Client: The target is the phosphocarrier protein HPr: MKQFEFVVQDAMGIHARPAADMAAAAKKFSSLILLKKEEMEVDLKNPLAIMRLAVKHEERVTITAAGEDEIRAIEQLKDLIANIGLS

The starting nanobody, numbered sequentially along its chain, is: QVQLVESGGGLVQAGGSLRLSCAASGFTSGIQRAHWYRQAPGKEREWVAAITVSGGSTHYADSVKGRFTISRDNAKNTVYLQMNSLKPEDTAVYYCNVGVYVTGGVLKQYWGQGTQVTVSS

The predicted pose of the binder on its target:
């Protein structure tokens, strides 16, 4: 399993656009990919669930990937999250 | 009261087998995701295996692939880890971590207290 943590820099938190972008990227991988906030978690492949986690500006979250393509998944998700200005 | 209890640990000779259980009680919802982790003395906790609610999605660490099998029984709200061909390096405390449905694809995480596995050479 691989993971990384980041603080949400988007002023609207994880709203519909970044949720959709992350879910689309995550769907390319076979790994189990989770977005975690405190004791709560969602499947990163489910954009509606991502929004229901209600992650706000300046909140700290963790993405985990567990599976055969976990390294590639974490690397590409890191790059995406930086490129869309979420981190 | 919500409770996770691991069981099935013990002392076993190298090449032997054990089956760990992680039984959930007091939950109003079923387990939707489960992980097994392990921690050996003086080492960081490491991930071992994962299973999702579909029952068809399983994932394993390279160190246990082909030897360990994760499974679940929805009727008993229980997750299992079948450990075969055990090696001394599998010696650790094994923890279950489960995700239980709350709403709209959101899960709440719970940890068990751990069960000791000791593999003698």

Consultant: Every structure and binding verdict here comes from computation rather than experiment.

Client: How would you describe the impact of the nanobody changes Arg33His + Gly104Glu on predicted binding?

Consultant: Strongly negative, most likely. In CDR1, Arg33 lies against the target's Leu32, Leu34 and Glu41, forming a salt bridge with the last; histidine keeps only a hydrogen bond to Glu41. In CDR3, Glu104 gains a salt bridge to the target's Arg52, apparently too little to compensate.

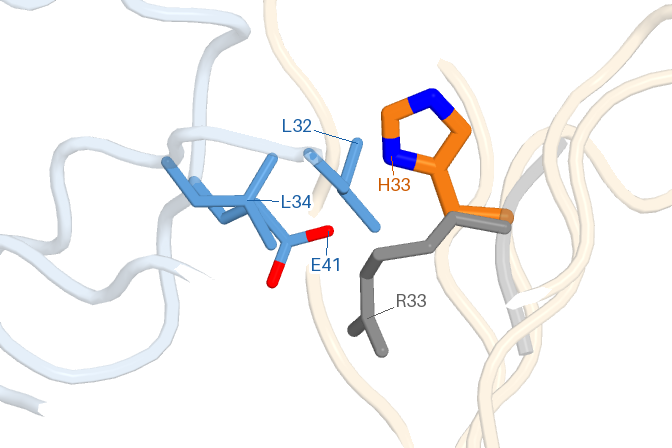
Arg33His near the target's Leu32, Leu34 and Glu41, with the old side chain gray, the new one orange and target residues blue. In every panel, a dashed line is a polar contact in that particular model; the text goes by what most predictions agree on, which may be fewer bonds.

Client: Up, down or flat: how does Gly55Ser + Gly104Leu + Gln109Arg affect binding?

Consultant: Up, by prediction, so this candidate becomes the parent. Leu104 keeps glycine's backbone hydrogen bond to the target's Arg52 and adds side-chain packing. Arg109 retains glutamine's contacts and adds a hydrogen bond to the target's Glu38 backbone, despite approaching its positive Lys36. Position 55 makes no lasting contact either way. The credit can't be divided.

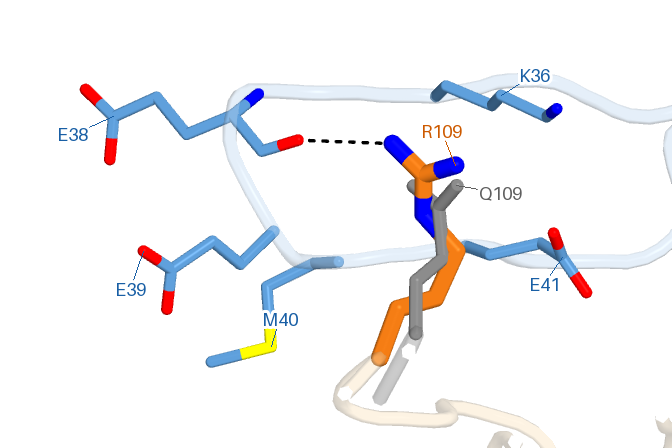
Gln109Arg beside the target's Lys36, Glu38, Glu39, Met40 and Glu41.

Client: Would you keep or drop Arg33Gln + Val102Leu + Arg109Phe?

Consultant: Drop it; predicted binding suffers badly. No reliable docked arrangement emerges, so the new contacts are unknown. The parent's Val102 touches the target's Met40, and both arginines sit by its Glu41. Removing two positive charges there may be costly.

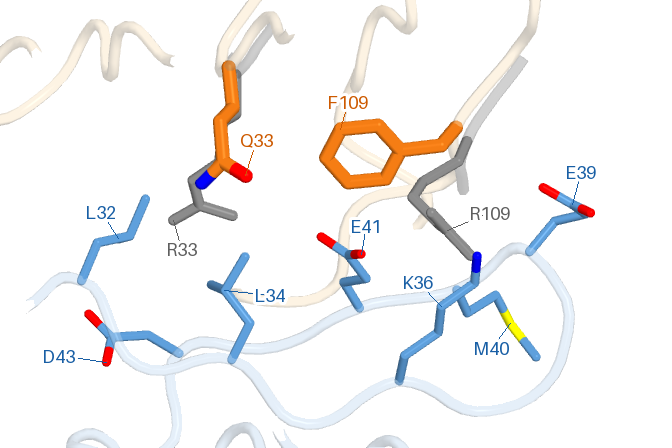
Arg109Phe and Arg33Gln with target residues including Leu34, Glu39 and Glu41.

Client: What impact would you expect from Arg33Tyr + Val106Ile?

Consultant: A large negative one, most likely. Tyr33 covers the target's Leu32 and Leu34, but a hydrogen bond replaces the salt bridge to Glu41. In CDR3, isoleucine trades valine's contact with the target's Val42 for Leu53, and nearby Leu104 loses its backbone hydrogen bond. The extra bulk may displace the loop.

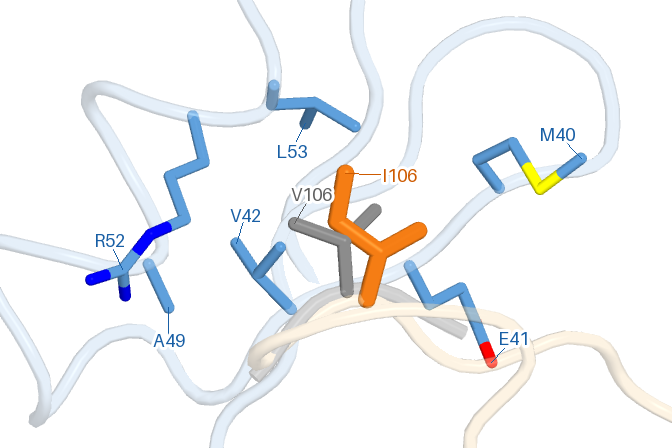
Val106Ile among the target's Met40, Val42, Arg52 and Leu53.

Client: Up, down or flat for Gly105Asp + Leu107Gln + Arg109His?

Consultant: Flat, as modelled, so the parent stays. Where glycine hardly reaches the target, Asp105 pairs with its Arg52 and hydrogen-bonds to Asn46. Gln107 and His109 preserve the backbone bonds to the target's Glu41 and Glu39. However, Leu104 loses its backbone bond and Val102 its packing, so gains and losses may cancel.

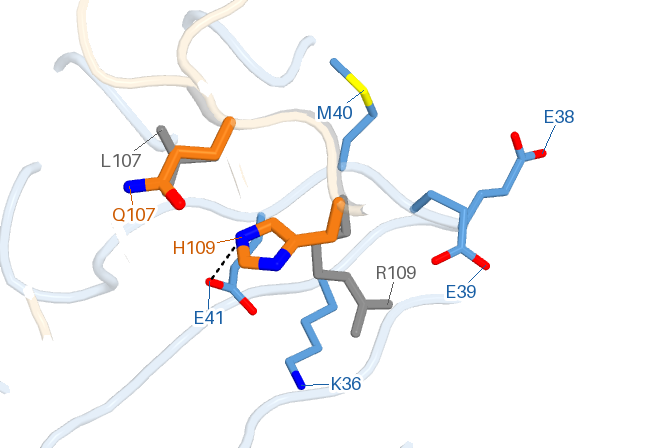
Arg109His and Leu107Gln along the target's Glu38 to Glu41, with Lys36.

Client: Keep or drop Arg33Val + Thr103Arg + Val106Phe?

Consultant: Drop it; expected binding falls sharply, and the complex can't be placed with confidence. Valine cannot form Arg33's salt bridge, Arg103 puts a positive charge where threonine grazes the target's Arg52, and phenylalanine may crowd Val106's site. Any could contribute.

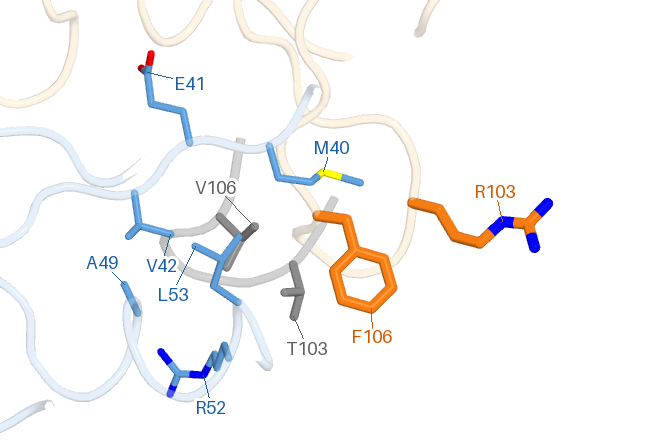
Val106Phe and Thr103Arg, laid onto the earlier design's pose, near the target's Met40, Val42 and Arg52.

Client: How would you describe the impact of Arg33Gln + Leu104Ser + Leu107Ile?

Consultant: Strongly negative, the prediction says. Gln33 still touches the target's Leu34 but gives up the Glu41 salt bridge, and the nanobody's His35 loses its hydrogen bond to that glutamate too. Ser104 sheds leucine's packing against the target's Arg52. Both 104 and 107 keep their backbone bonds, which suggests the lost side-chain contacts matter.

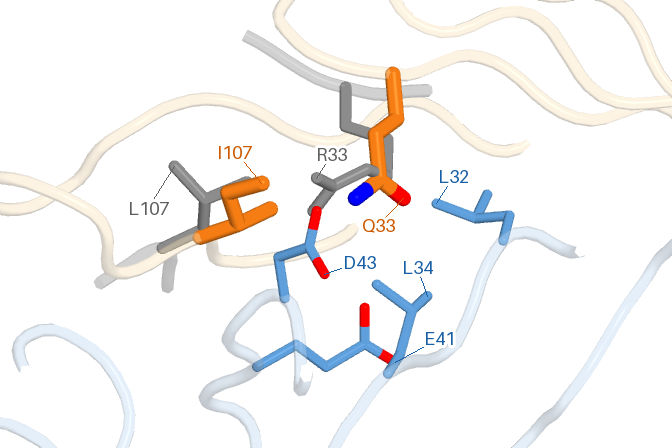
Arg33Gln and Leu107Ile with the target's Leu32, Leu34, Glu41 and Asp43.

Client: Does His35Phe + Leu107Gly send binding up, down or flat?

Consultant: Up, in the model, making this candidate the parent. In CDR1, Phe35 exchanges histidine's hydrogen bond to the target's Glu41 for contact with Leu32 and Leu34, greasy strand residues that suit an aromatic ring. Gly107 keeps the backbone pairing with Glu41, which needs no side chain. Improved packing is a plausible cause, though neither change appears alone.

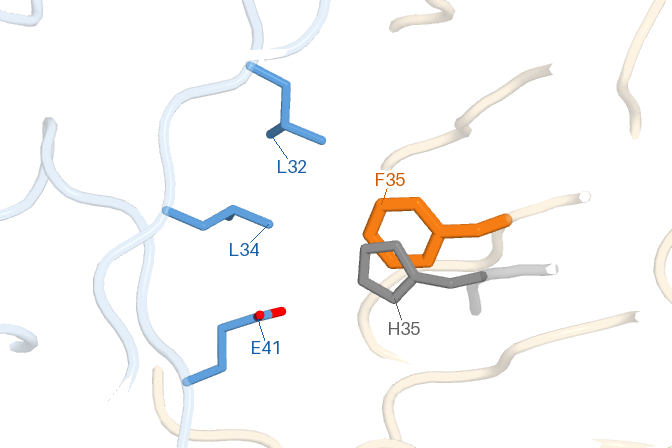
His35Phe beside the target's Leu32, Leu34 and Glu41.

Client: Would you keep Arg33Tyr + Leu104Asp or drop it?

Consultant: Either way; predicted binding barely shifts, and the parent stands. Tyr33 rests on the target's Leu34 and Glu41, with a hydrogen bond in place of the salt bridge. Asp104 contacts the target's Arg52 much as leucine does. So Arg33's charge is dispensable in this combination, and the earlier tyrosine candidate may have suffered from Ile106 or its different parent.

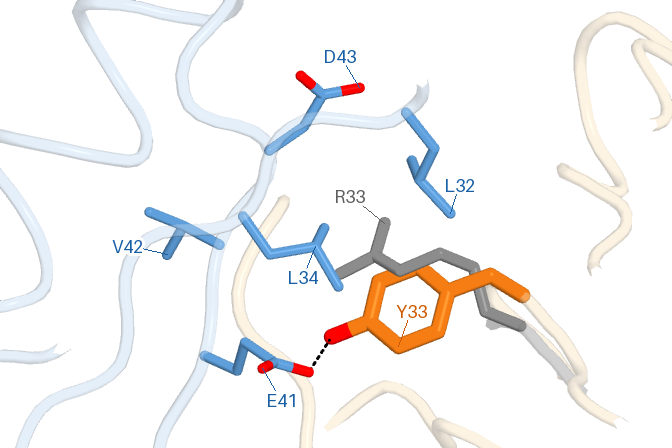
Arg33Tyr near the target's Leu32, Leu34, Glu41 and Asp43.

Client: What is the likely impact of Gly30Ala + Gly99Asn + Gly107Leu on binding?

Consultant: Very negative, by prediction. Position 30 stays clear of the target, Asn99 newly touches its Glu41, and Leu107 keeps the backbone pairing. Meanwhile the nanobody's Phe35 and Tyr37 lose the target's Leu32 and Met1, respectively. Filling glycine positions may shift the fit, but the contacts don't single out a cause.

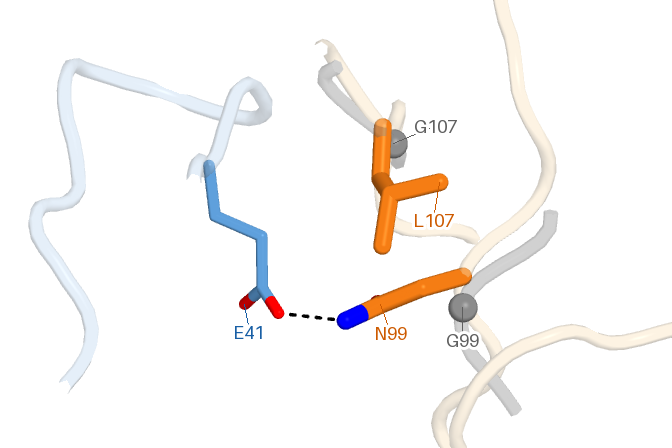
Gly107Leu and Gly99Asn beside the target's Glu41.

Client: Up, down or flat with Val102Phe + Val106Thr?

Consultant: Far down, as computed. Phe102 touches the target's Met40 just as valine does. Thr106 keeps the target's Val42 but loses Met40. Threonine is about valine's size, so its polar hydroxyl may suit this hydrophobic patch poorly, although the ring at 102 could also contribute.

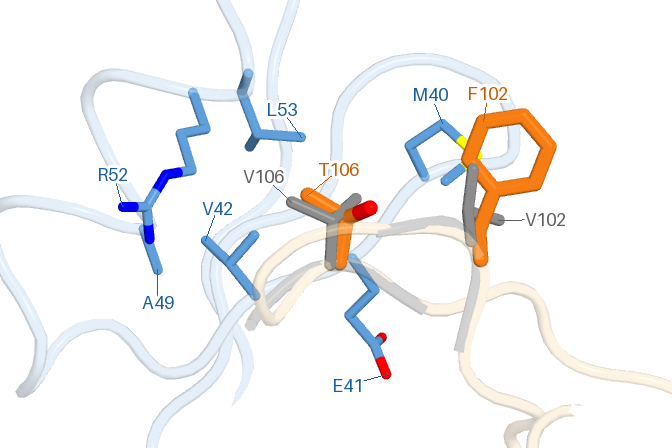
Val106Thr and Val102Phe near the target's Met40, Val42 and Arg52.

Client: Keep or drop Arg33Val + Ala50Leu + Gly107Val?

Consultant: Drop it; modelled binding suffers. Val33 loses the salt bridge and both target leucines, while Val107 retains the backbone bond. In CDR2, Leu50 packs against the target's Leu32, which alanine only brushes, but Phe35 comes away from Leu32 and Leu34. One new contact apparently cannot replace those lost.

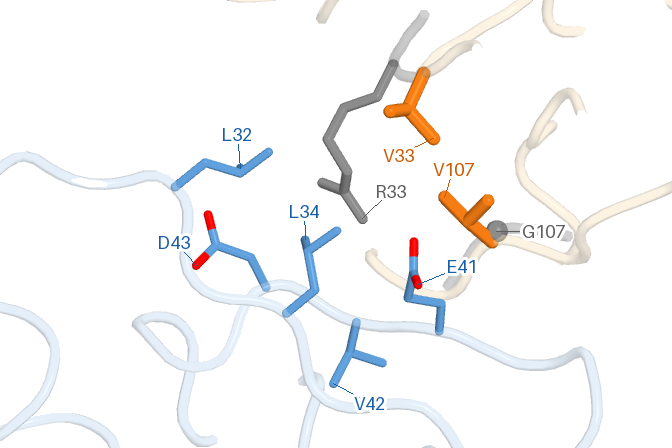
Arg33Val and Gly107Val with the target's Leu32, Leu34 and Glu41.

Client: How would you describe the impact of His59Ile + Val106Leu?

Consultant: Negative for binding, most likely. In CDR2, isoleucine keeps histidine's contact with the target's Leu32 and swaps Ser31 for Ala66. Leu106 extends to the target's Leu53 while holding Met40 and Val42. Yet the nanobody's Phe35 and Tyr37 each lose a contact, so the added reach may disturb the overall seating.

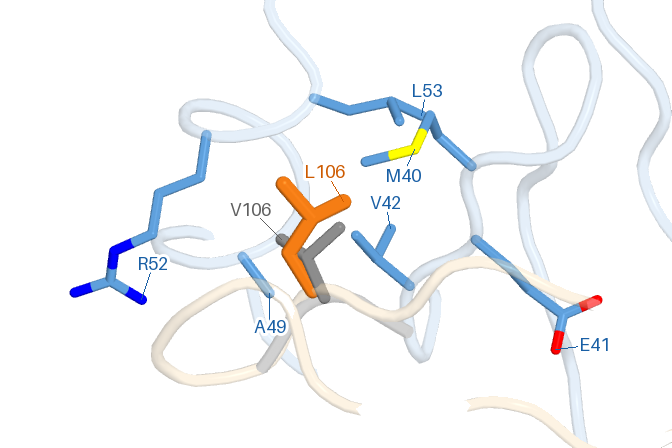
Val106Leu among the target's Met40, Val42, Arg52 and Leu53.

Client: Up, down or flat for His59Ile + Gly105Trp + Lys108Tyr?

Consultant: Steeply down, by prediction, with no trustworthy binding geometry. The parent's His59 touches the target's Ser31 and Leu32, and Lys108 pairs with its Glu39. Tyrosine removes that charge, and tryptophan may be too bulky for glycine's place near the target's Ala49, but neither can be confirmed as the cause.

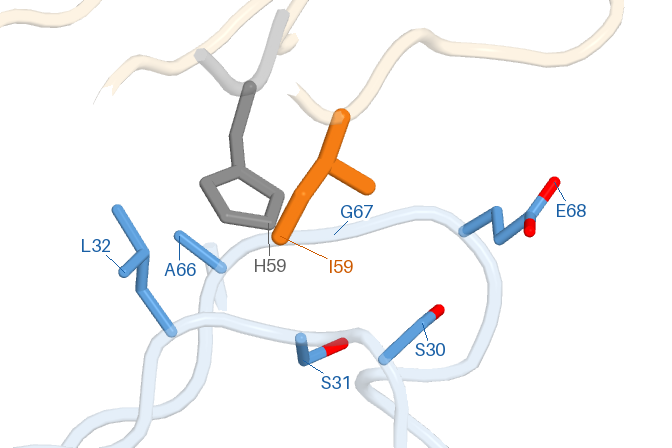
His59Ile near the target's Ser31, Leu32, Ala66 and Gly67.

Client: Would you keep or drop Gly105Leu + Val106Tyr?

Consultant: Drop it; expected binding weakens. Leu105 gains the target's Ala49 and Arg52, and Tyr106 adds Leu53 to valine's contacts. However, the nanobody's Leu104 loses both its hydrogen bond and its packing with Arg52. Two larger neighbors seem to push it out of place.

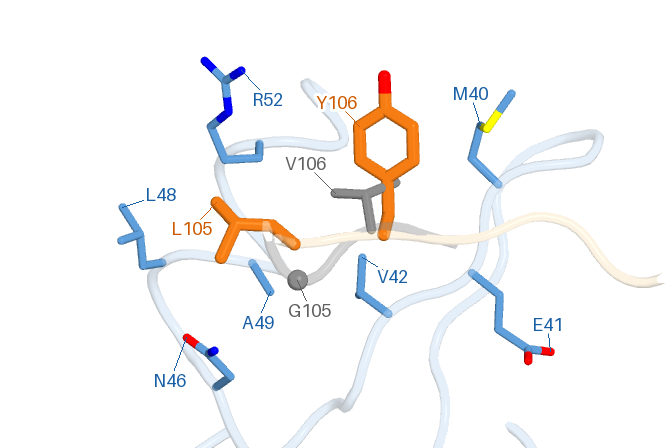
Val106Tyr and Gly105Leu with the target's Met40, Val42, Ala49 and Arg52.

Client: What impact would Ala50Met + Val102Ile have?

Consultant: Negligible, most likely, so the parent remains. Met50 reaches the target's Met1 and Ala66, beyond alanine's range, and Ile102 keeps the contact with its Met40. The nanobody's Arg33, Phe35 and Tyr37 each give up some packing, so this looks like an even trade.

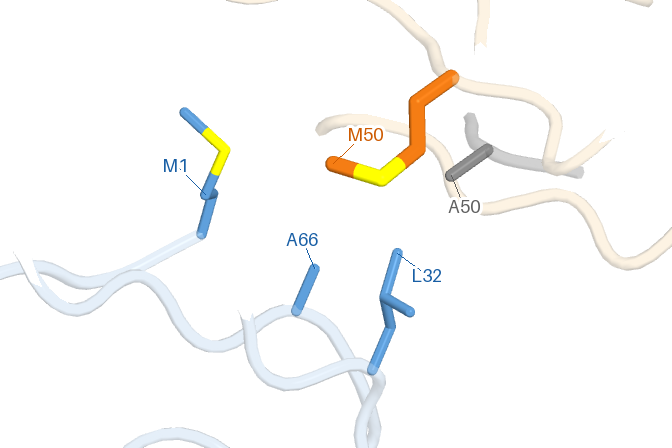
Ala50Met beside the target's Met1, Leu32 and Ala66.

Client: Up, down or flat with Gly105Glu + Lys108Leu?

Consultant: Flat, as predicted, leaving the parent in place. Glu105 settles against the target's Ala49 without forming a salt bridge to Arg52. Leu108 keeps lysine's packing against the target's Glu39 but loses the charge pairing, which therefore seems inessential here.

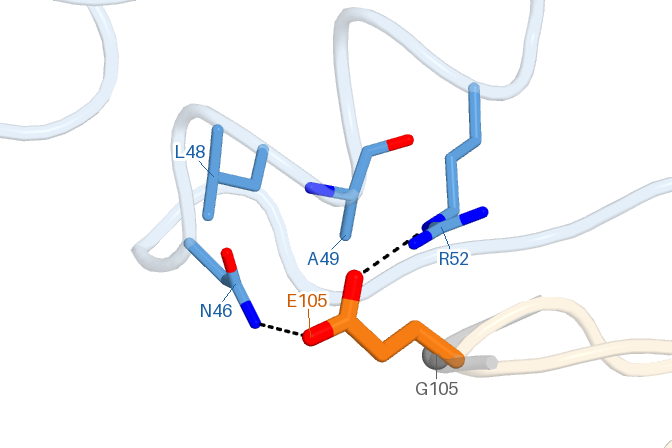
Gly105Glu near the target's Asn46, Leu48, Ala49 and Arg52.

Client: Which design comes out best overall?

Consultant: The one carrying His35Phe + Gly55Ser + Gly104Leu + Leu107Gly + Gln109Arg. It has a confidently modelled interface and is predicted to bind better than the start: QVQLVESGGGLVQAGGSLRLSCAASGFTSGIQRAFWYRQAPGKEREWVAAITVSSGSTHYADSVKGRFTISRDNAKNTVYLQMNSLKPEDTAVYYCNVGVYVTLGVGKRYWGQGTQVTVSS

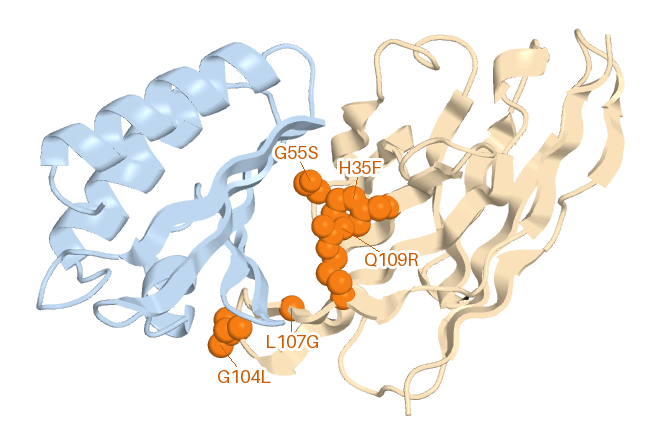
The final complex, with the target pale blue, the nanobody pale orange and side chains differing from the start as orange spheres.

Client: What does this target want from a binder?

Consultant: The predictions favor hydrophobic cover for the target's Leu32 and Leu34, here from Phe35 and Arg33, and partners for its acidic residues: Arg33 and Arg109 at Glu41, Lys108 at Glu39 and Lys65 at Glu68. The nanobody's Tyr37, Trp47 and His59 extend the packing toward the target's Met1, Ala66 and Ser31.

In CDR3, they favor backbone pairing from 107 to the target's Glu41, where glycine suffices, leucine or aspartate at 104 against its Arg52, and small hydrophobic side chains at 102 and 106 against its Met40. Acidic residues at 105 appear tolerated.

They disfavor replacing Val106, bulky hydrophobic residues at 105, and losing Arg33, except for tyrosine alongside Asp104. Because every candidate combines changes, these preferences are inferences, and extra contacts seem to help only when the existing fit survives.